Side-chain swaps in a minibinder against a Spo0E family phosphatase

The target, a Spo0E family aspartyl-phosphate phosphatase from Brevibacillus, had this sequence: MLNGLQILDLLRETENKMLHLHKAIDRVSNEPDFRESVSVLTEVVRDYQMQLDKMKHALRNVEITNQHQQHGNQEHQNTQH

The starting binder, 87 residues long, had this sequence: MSRAEEILKEMIAAAESKDPPTAKRFARLLKKFAEENDGDELAKVMSSDAFDKLVEKAENPRTIHQLIVLFALFVKLNLREIRESLQ

The site was a largely hydrophobic helical surface, running from the target's Leu10 and Met55, past Tyr48 and Leu21, to Phe34 in a loop. The binder's fourth helix lay along it, while its third helix and nearby loops met the target's Lys17, His20 and Arg27. All structures and binding effects described here, however believable, were computed and not measured. Each design added several swaps to the current lead, initially the starting binder.

The first design changed proline 61 to leucine, isoleucine 64 to phenylalanine and leucine 79 to threonine, and came out far behind in the prediction. It could not be placed reliably on the target. Binder Leu79 had nestled among the target's Tyr48, Gln51, Leu52 and Met55, which a small polar threonine would probably fill poorly.

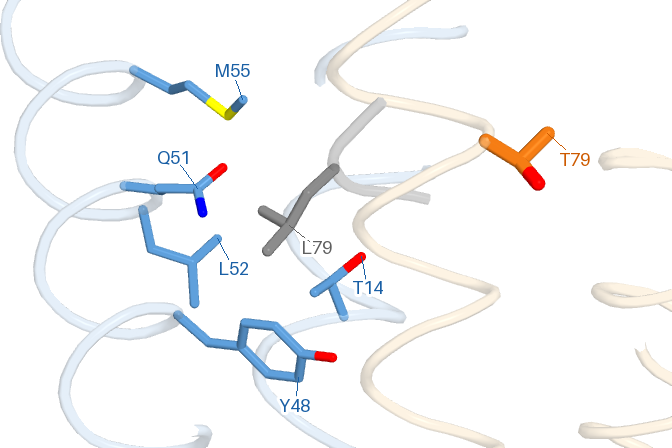
Leucine 79 to threonine, overlaid on the earlier pose near target Tyr48, Leu52 and Met55, with the old side chain gray, the new orange and target residues blue. Only one of the repeated predictions is pictured each time, with dashes for its possible hydrogen bonds; a bond that most other predictions lack is treated as absent in the text.

Swapping arginine 62 to lysine, isoleucine 68 to methionine and glutamate 81 to aspartate gave a poorer predicted binder. The methionine kept isoleucine's partners, target Leu21, Ala24, Ile25 and Leu41, and added Val28, though its flexibility may have carried a cost. The lysine still met target Phe34, but the shorter aspartate nearly lost target Leu2 and Leu10.

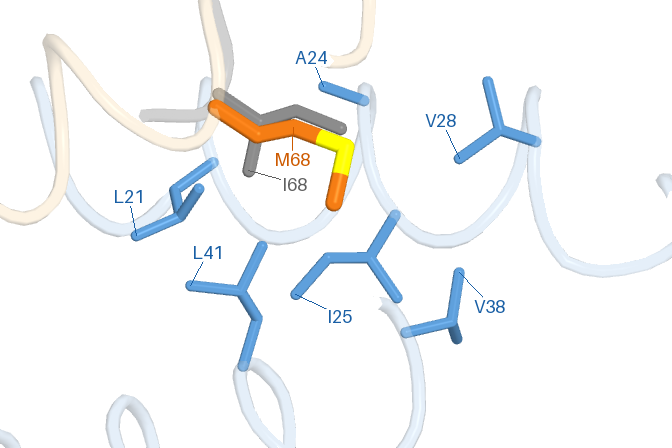
Isoleucine 68 to methionine among target Leu21, Ile25, Val28 and Leu41.

With valine 55 to lysine, alanine 72 to glutamate and glutamate 81 to arginine, the predicted effect was negative. The glutamate hydrogen-bonded to target Tyr48, but the lysine gave up a backbone bond to target Arg27 and sat near target Lys17, where like charges may have repelled. The arginine lost target Leu2, and binder Asp52 left target His20.

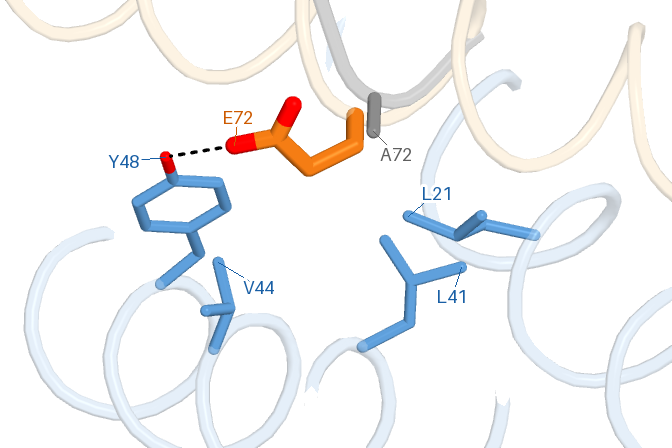
Alanine 72 to glutamate beside target Leu21, Val44 and Tyr48.

A design with histidine 65 to threonine, alanine 72 to glycine and valine 75 to methionine was predicted to bind more weakly. The threonine touched target Leu41 in place of Phe34 and Ser37, and the glycine, a poor helix former, scarcely reached target Tyr48. The methionine left target Met18 for Gln51 and Leu52.

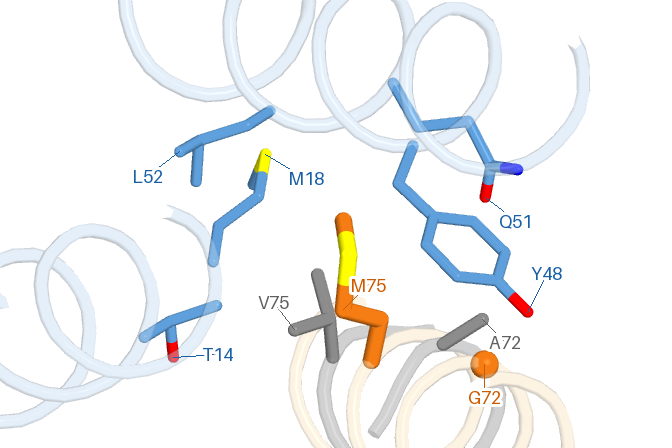
Valine 75 to methionine and alanine 72 to glycine near target Met18 and Tyr48, with the old binder overlaid on the new pose.

Serine 47 to arginine, aspartate 52 to glutamate and isoleucine 82 to lysine together made a much poorer predicted binder. No dependable pose emerged. Binder Ile82 had rested against target Leu10, Leu11 and Met55, where burying a charge would likely be costly.

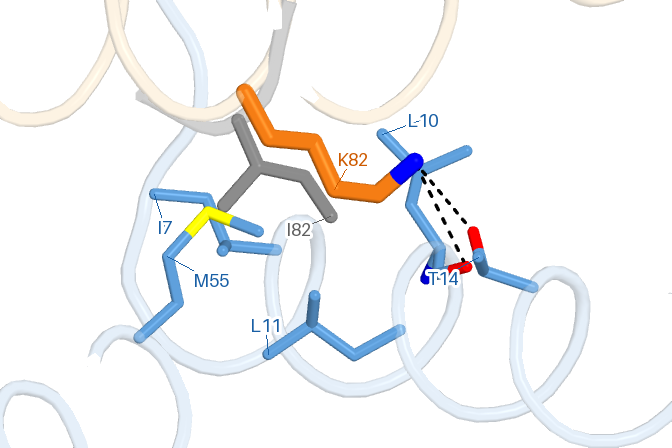
Isoleucine 82 to lysine near target Leu10, Leu11 and Met55.

The predicted effect of proline 61 to asparagine, leucine 79 to tyrosine and isoleucine 82 to valine was strongly negative. The binding arrangement was uncertain. Tyrosine may have crowded the target's Tyr48 and Leu52, while valine offered less surface to its Leu10 and Leu11.

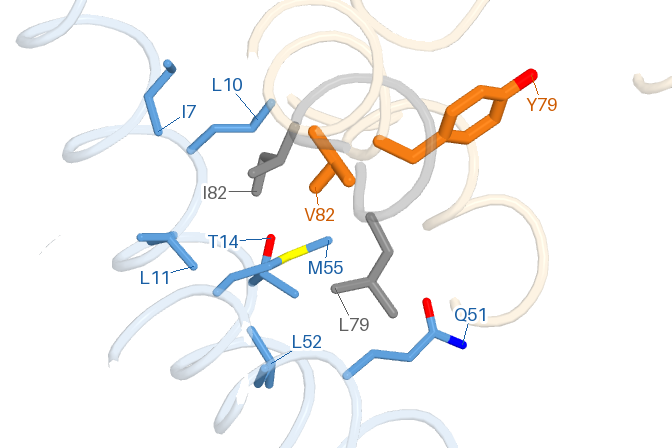
Leucine 79 to tyrosine and isoleucine 82 to valine, overlaid on the earlier pose near target Leu11, Leu52 and Met55.

Changing isoleucine 64 to threonine, isoleucine 68 to glutamate and glutamate 81 to phenylalanine was predicted to weaken binding greatly. The model found no convincing pose. The isoleucines had covered target Leu21, Ala24, Ile25 and Val28, a nonpolar patch that would presumably repay little of the cost of stripping water from polar groups.

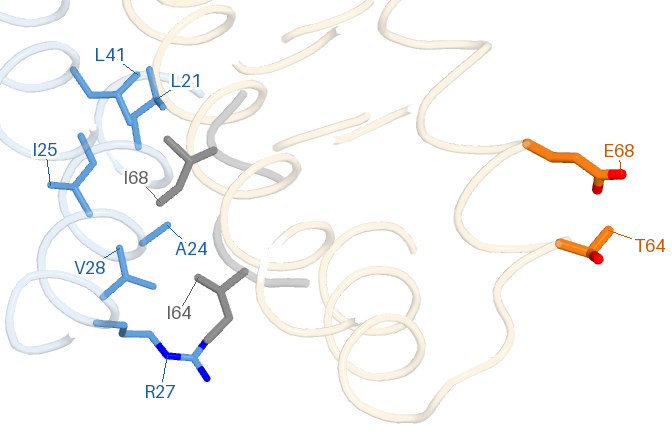
Isoleucine 68 to glutamate and isoleucine 64 to threonine, overlaid on the earlier pose near target Leu21, Ile25 and Val28.

The design combining isoleucine 64 to threonine, phenylalanine 71 to isoleucine and lysine 76 to leucine fell far behind in the prediction. Without a trustworthy pose, the cause stayed open. The swaps altered binder side chains that had lain against the target's Val28, Leu21 and Tyr48, respectively.

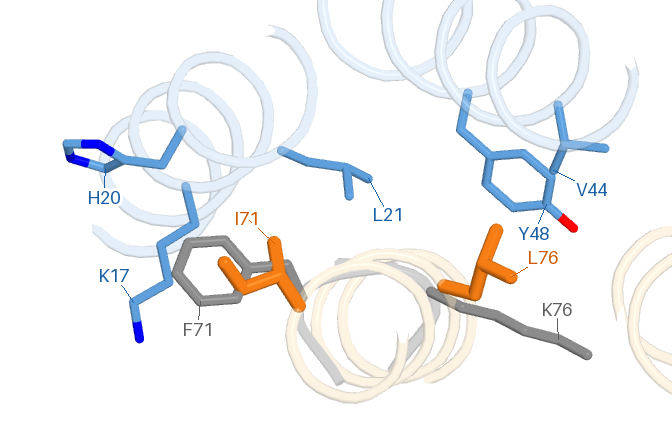
Phenylalanine 71 to isoleucine and lysine 76 to leucine near target Lys17, Leu21 and Tyr48.

Aspartate 52 to glutamate, histidine 65 to serine and phenylalanine 71 to leucine left predicted binding about unchanged. The leucine preserved contact with target Lys17, His20 and Leu21, suggesting that a ring was dispensable. The serine lost the hydrogen bond to target Ser37, while the glutamate moved its own from target His20 to Asn16.

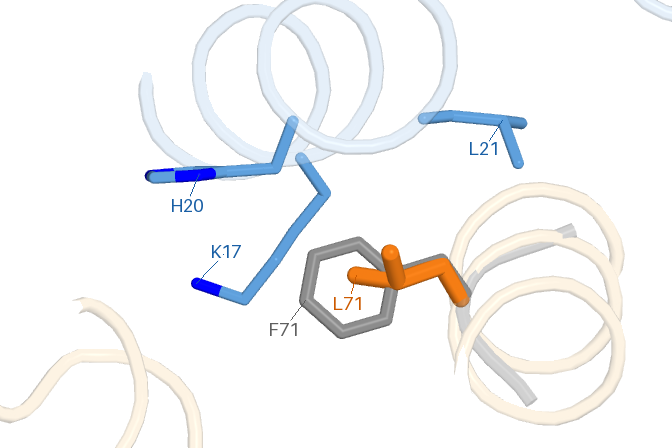
Phenylalanine 71 to leucine against target Lys17, His20 and Leu21.

With proline 61 to aspartate, isoleucine 68 to arginine and leucine 79 to isoleucine, the design was predicted to bind far more weakly. Its placement was unresolved. Arginine would bring a bulky charge to the hydrophobic patch around target Leu21 and Leu41, a plausible cause, though not an isolated one.

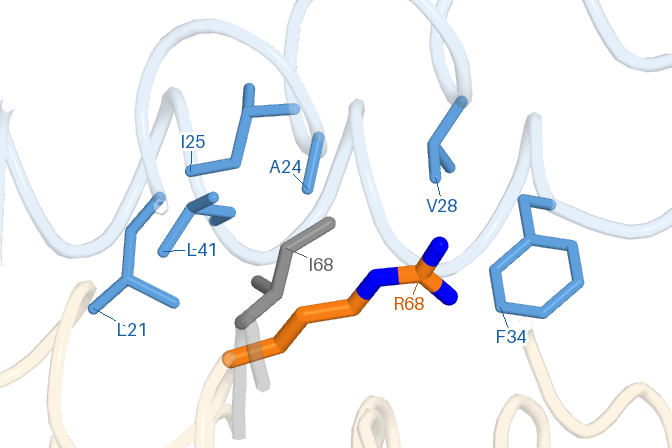
Isoleucine 68 to arginine near target Leu21, Ile25 and Leu41.

Alanine 43 to serine, glutamate 56 to lysine and isoleucine 82 to leucine came out ahead in the prediction, and this design became the current lead. The leucine retained target Leu10, Leu11 and Met55 and also reached Ile7, perhaps because it branches farther from the backbone. The serine gained a backbone hydrogen bond to target Lys17, while the lysine, like the glutamate, only grazed target Arg27. Binder Ser48 and Phe51 also settled against target His20, although some contacts with target Arg27 disappeared. No single swap could take the credit.

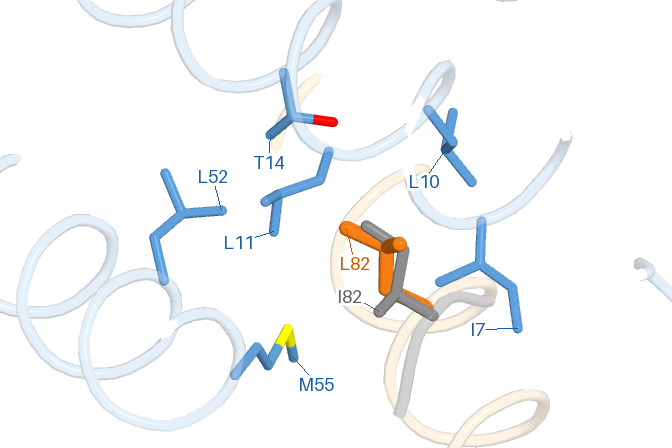
Isoleucine 82 to leucine among target Ile7, Leu10, Leu11 and Met55.

On that new background, valine 55 to methionine, valine 75 to tyrosine and leucine 79 to valine had a large negative predicted effect. No reliable complex was obtained. Tyrosine was possibly too big for the space between target Lys17, Met18 and Tyr48, and valine too short to replace the leucine.

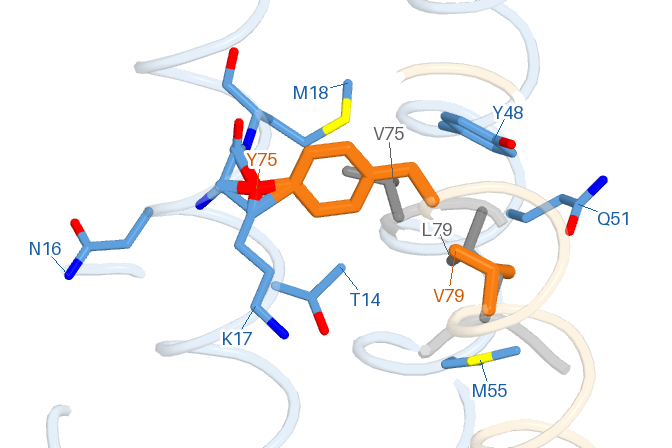
Valine 75 to tyrosine and leucine 79 to valine near target Met18, Tyr48 and Met55.

A far poorer predicted binder resulted from valine 55 to arginine, glutamate 59 to glutamine and histidine 65 to tyrosine. Its pose remained in doubt. The arginine may have been repelled by target Arg27, which the valine had touched, and tyrosine may have overfilled histidine's place beside target Phe34 and Ser37.

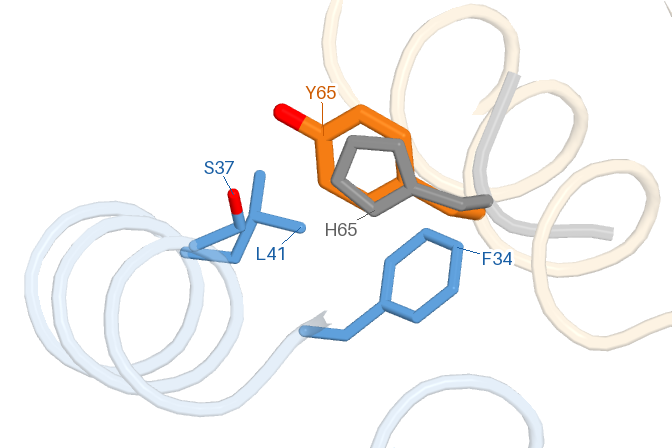
Histidine 65 to tyrosine near target Phe34, Ser37 and Leu41.

The design carrying glutamate 35 to aspartate, leucine 42 to threonine and valine 75 to isoleucine was predicted to bind more tightly and became the current lead. The isoleucine kept target Lys17, Met18 and Tyr48 and added Leu21, suggesting that one extra carbon filled spare room. The other positions had no lasting target contact before or after, though they may have contributed through the binder's fold.

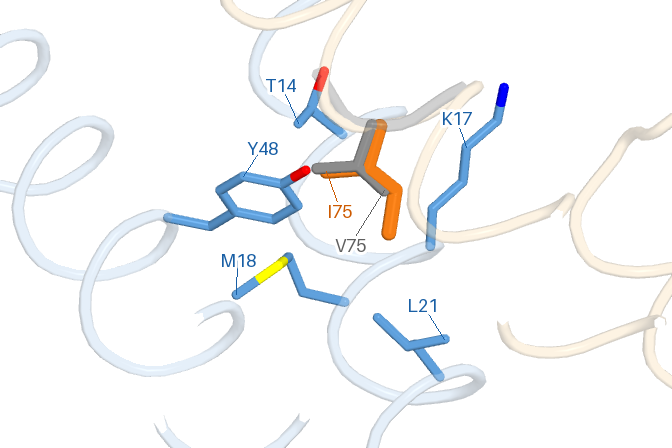
Valine 75 to isoleucine among target Lys17, Met18, Leu21 and Tyr48.

Against this lead, arginine 3 to glutamate, aspartate 52 to serine and phenylalanine 71 to glutamine came out behind in the prediction. Position 3 lay off the interface and the other two kept their partners, so the contacts explained little. Glutamine's polar amide may have suited target Leu21 less well than a hydrocarbon.

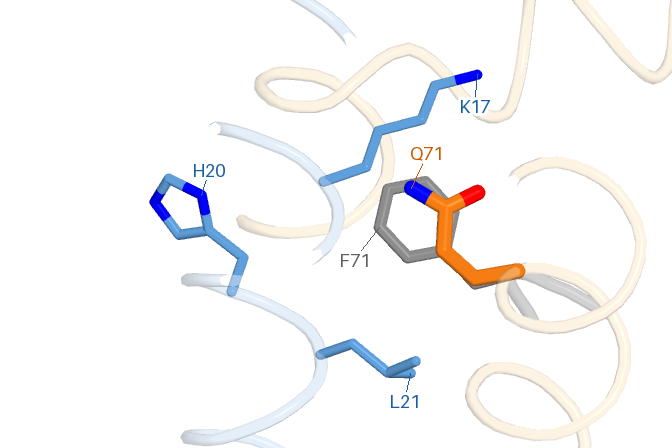
Phenylalanine 71 to glutamine beside target Lys17, His20 and Leu21.

Predicted binding weakened sharply with isoleucine 64 to phenylalanine, lysine 76 to leucine and leucine 79 to alanine. The design had no credible pose. Alanine probably left a cavity beside target Tyr48 and Leu52, and phenylalanine may have crowded target Val28.

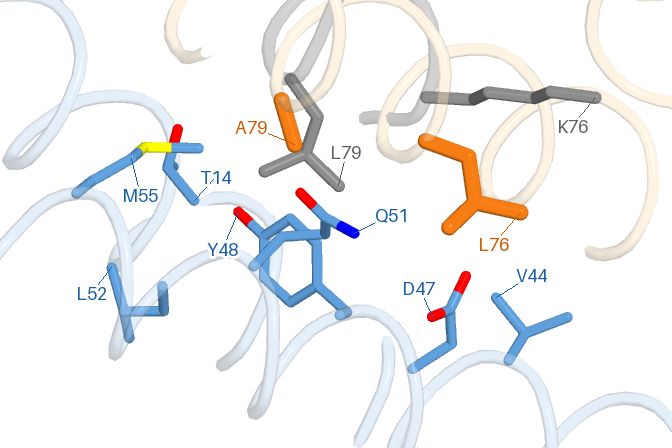
Leucine 79 to alanine and lysine 76 to leucine near target Tyr48, Gln51 and Leu52.

For arginine 62 to lysine, glutamate 81 to alanine and leucine 82 to tyrosine, the predicted effect was strongly negative. The lysine stayed on target Phe34, but the alanine lost target Leu2 and Leu10. The tyrosine held target Leu10 and Leu11 without Ile7 or Met55, suggesting that its flat ring fitted poorly.

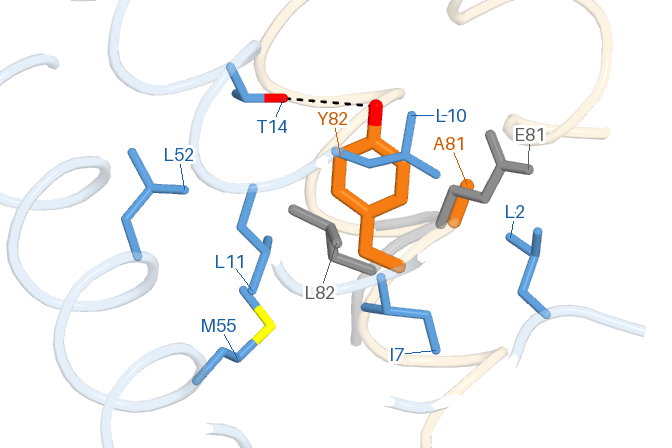
Leucine 82 to tyrosine and glutamate 81 to alanine near target Leu2, Ile7, Leu10 and Met55.

Swapping valine 55 to glutamine, isoleucine 68 to valine and asparagine 78 to isoleucine put the design far behind in the prediction. The glutamine gained hydrogen bonds to target Arg27, but the smaller valine lost target Leu21, Ile25 and Val28. The new isoleucine also lacked asparagine's hydrogen bond to target Thr14. These losses seemingly outweighed the gain.

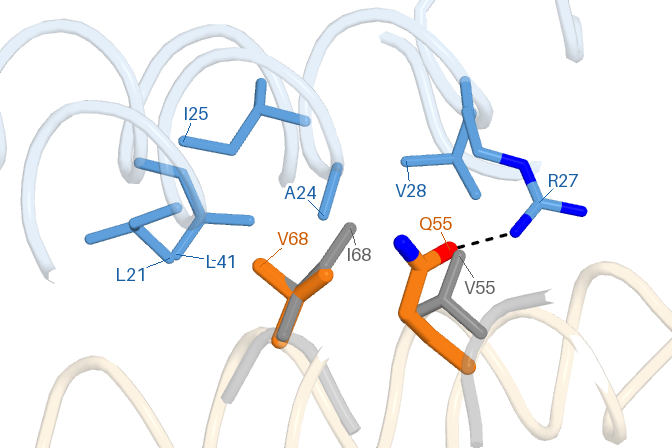
Isoleucine 68 to valine and valine 55 to glutamine near target Leu21, Ile25, Arg27 and Val28.

Alanine 58 to glutamine, phenylalanine 71 to tyrosine and leucine 86 to alanine yielded a poorer predicted binder. The tyrosine kept target Lys17 and Leu21, and the glutamine gained a backbone bond to target Arg27. The alanine, however, lost target Ile7, Met55 and Leu59, which may account for the decline.

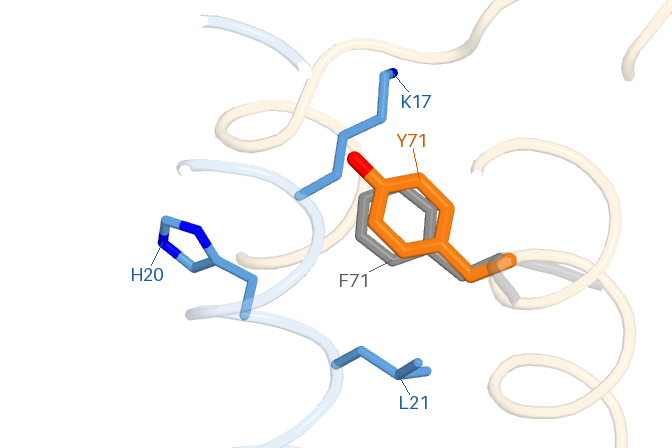
Phenylalanine 71 to tyrosine beside target Lys17, His20 and Leu21.

The best design overall carried six swaps: glutamate 35 to aspartate, leucine 42 to threonine, alanine 43 to serine, glutamate 56 to lysine, valine 75 to isoleucine and isoleucine 82 to leucine. It came out far ahead of the start in the prediction, with a confidently modelled interface and this sequence: MSRAEEILKEMIAAAESKDPPTAKRFARLLKKFADENDGDETSKVMSSDAFDKLVKKAENPRTIHQLIVLFALFIKLNLRELRESLQ

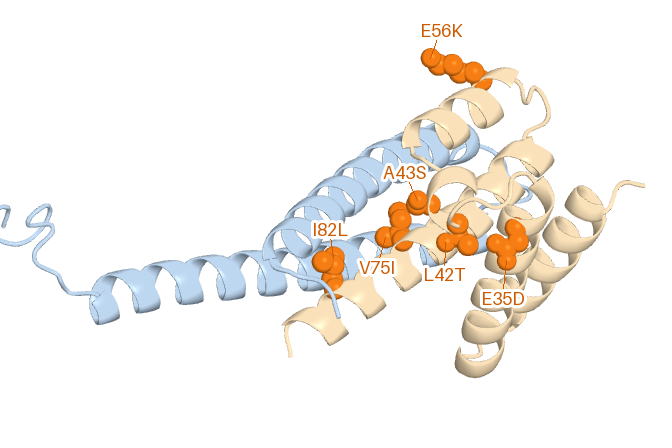
The whole final complex, with the target pale blue, the binder pale orange and side chains that differ from the start as orange spheres.

Although swaps were only tested in groups, the predictions favored a row of closely fitted aliphatic side chains on the binder's fourth helix. Binder Ile64 and Ile68 covered the target patch from Leu21 to Val28, Ile75 sat between target Met18, Leu21 and Tyr48, and Leu79 met target Tyr48 and Leu52. Binder Leu82 and Leu86 extended the row over target Ile7 and Met55. Every design that replaced binder Ile64 or Leu79 lost its reliable pose.

Around this core, the predictions favored keeping binder Asn78 for its hydrogen bond to target Thr14, Glu81 for its reach to target Leu2 and Leu10, and phenylalanine, or perhaps leucine, at position 71. Binder His65 appeared replaceable by serine in one combination. The predictions disfavored charges, aromatic rings and shortened side chains in the aliphatic row, and positive charge at binder position 55, near the target's Lys17 and Arg27.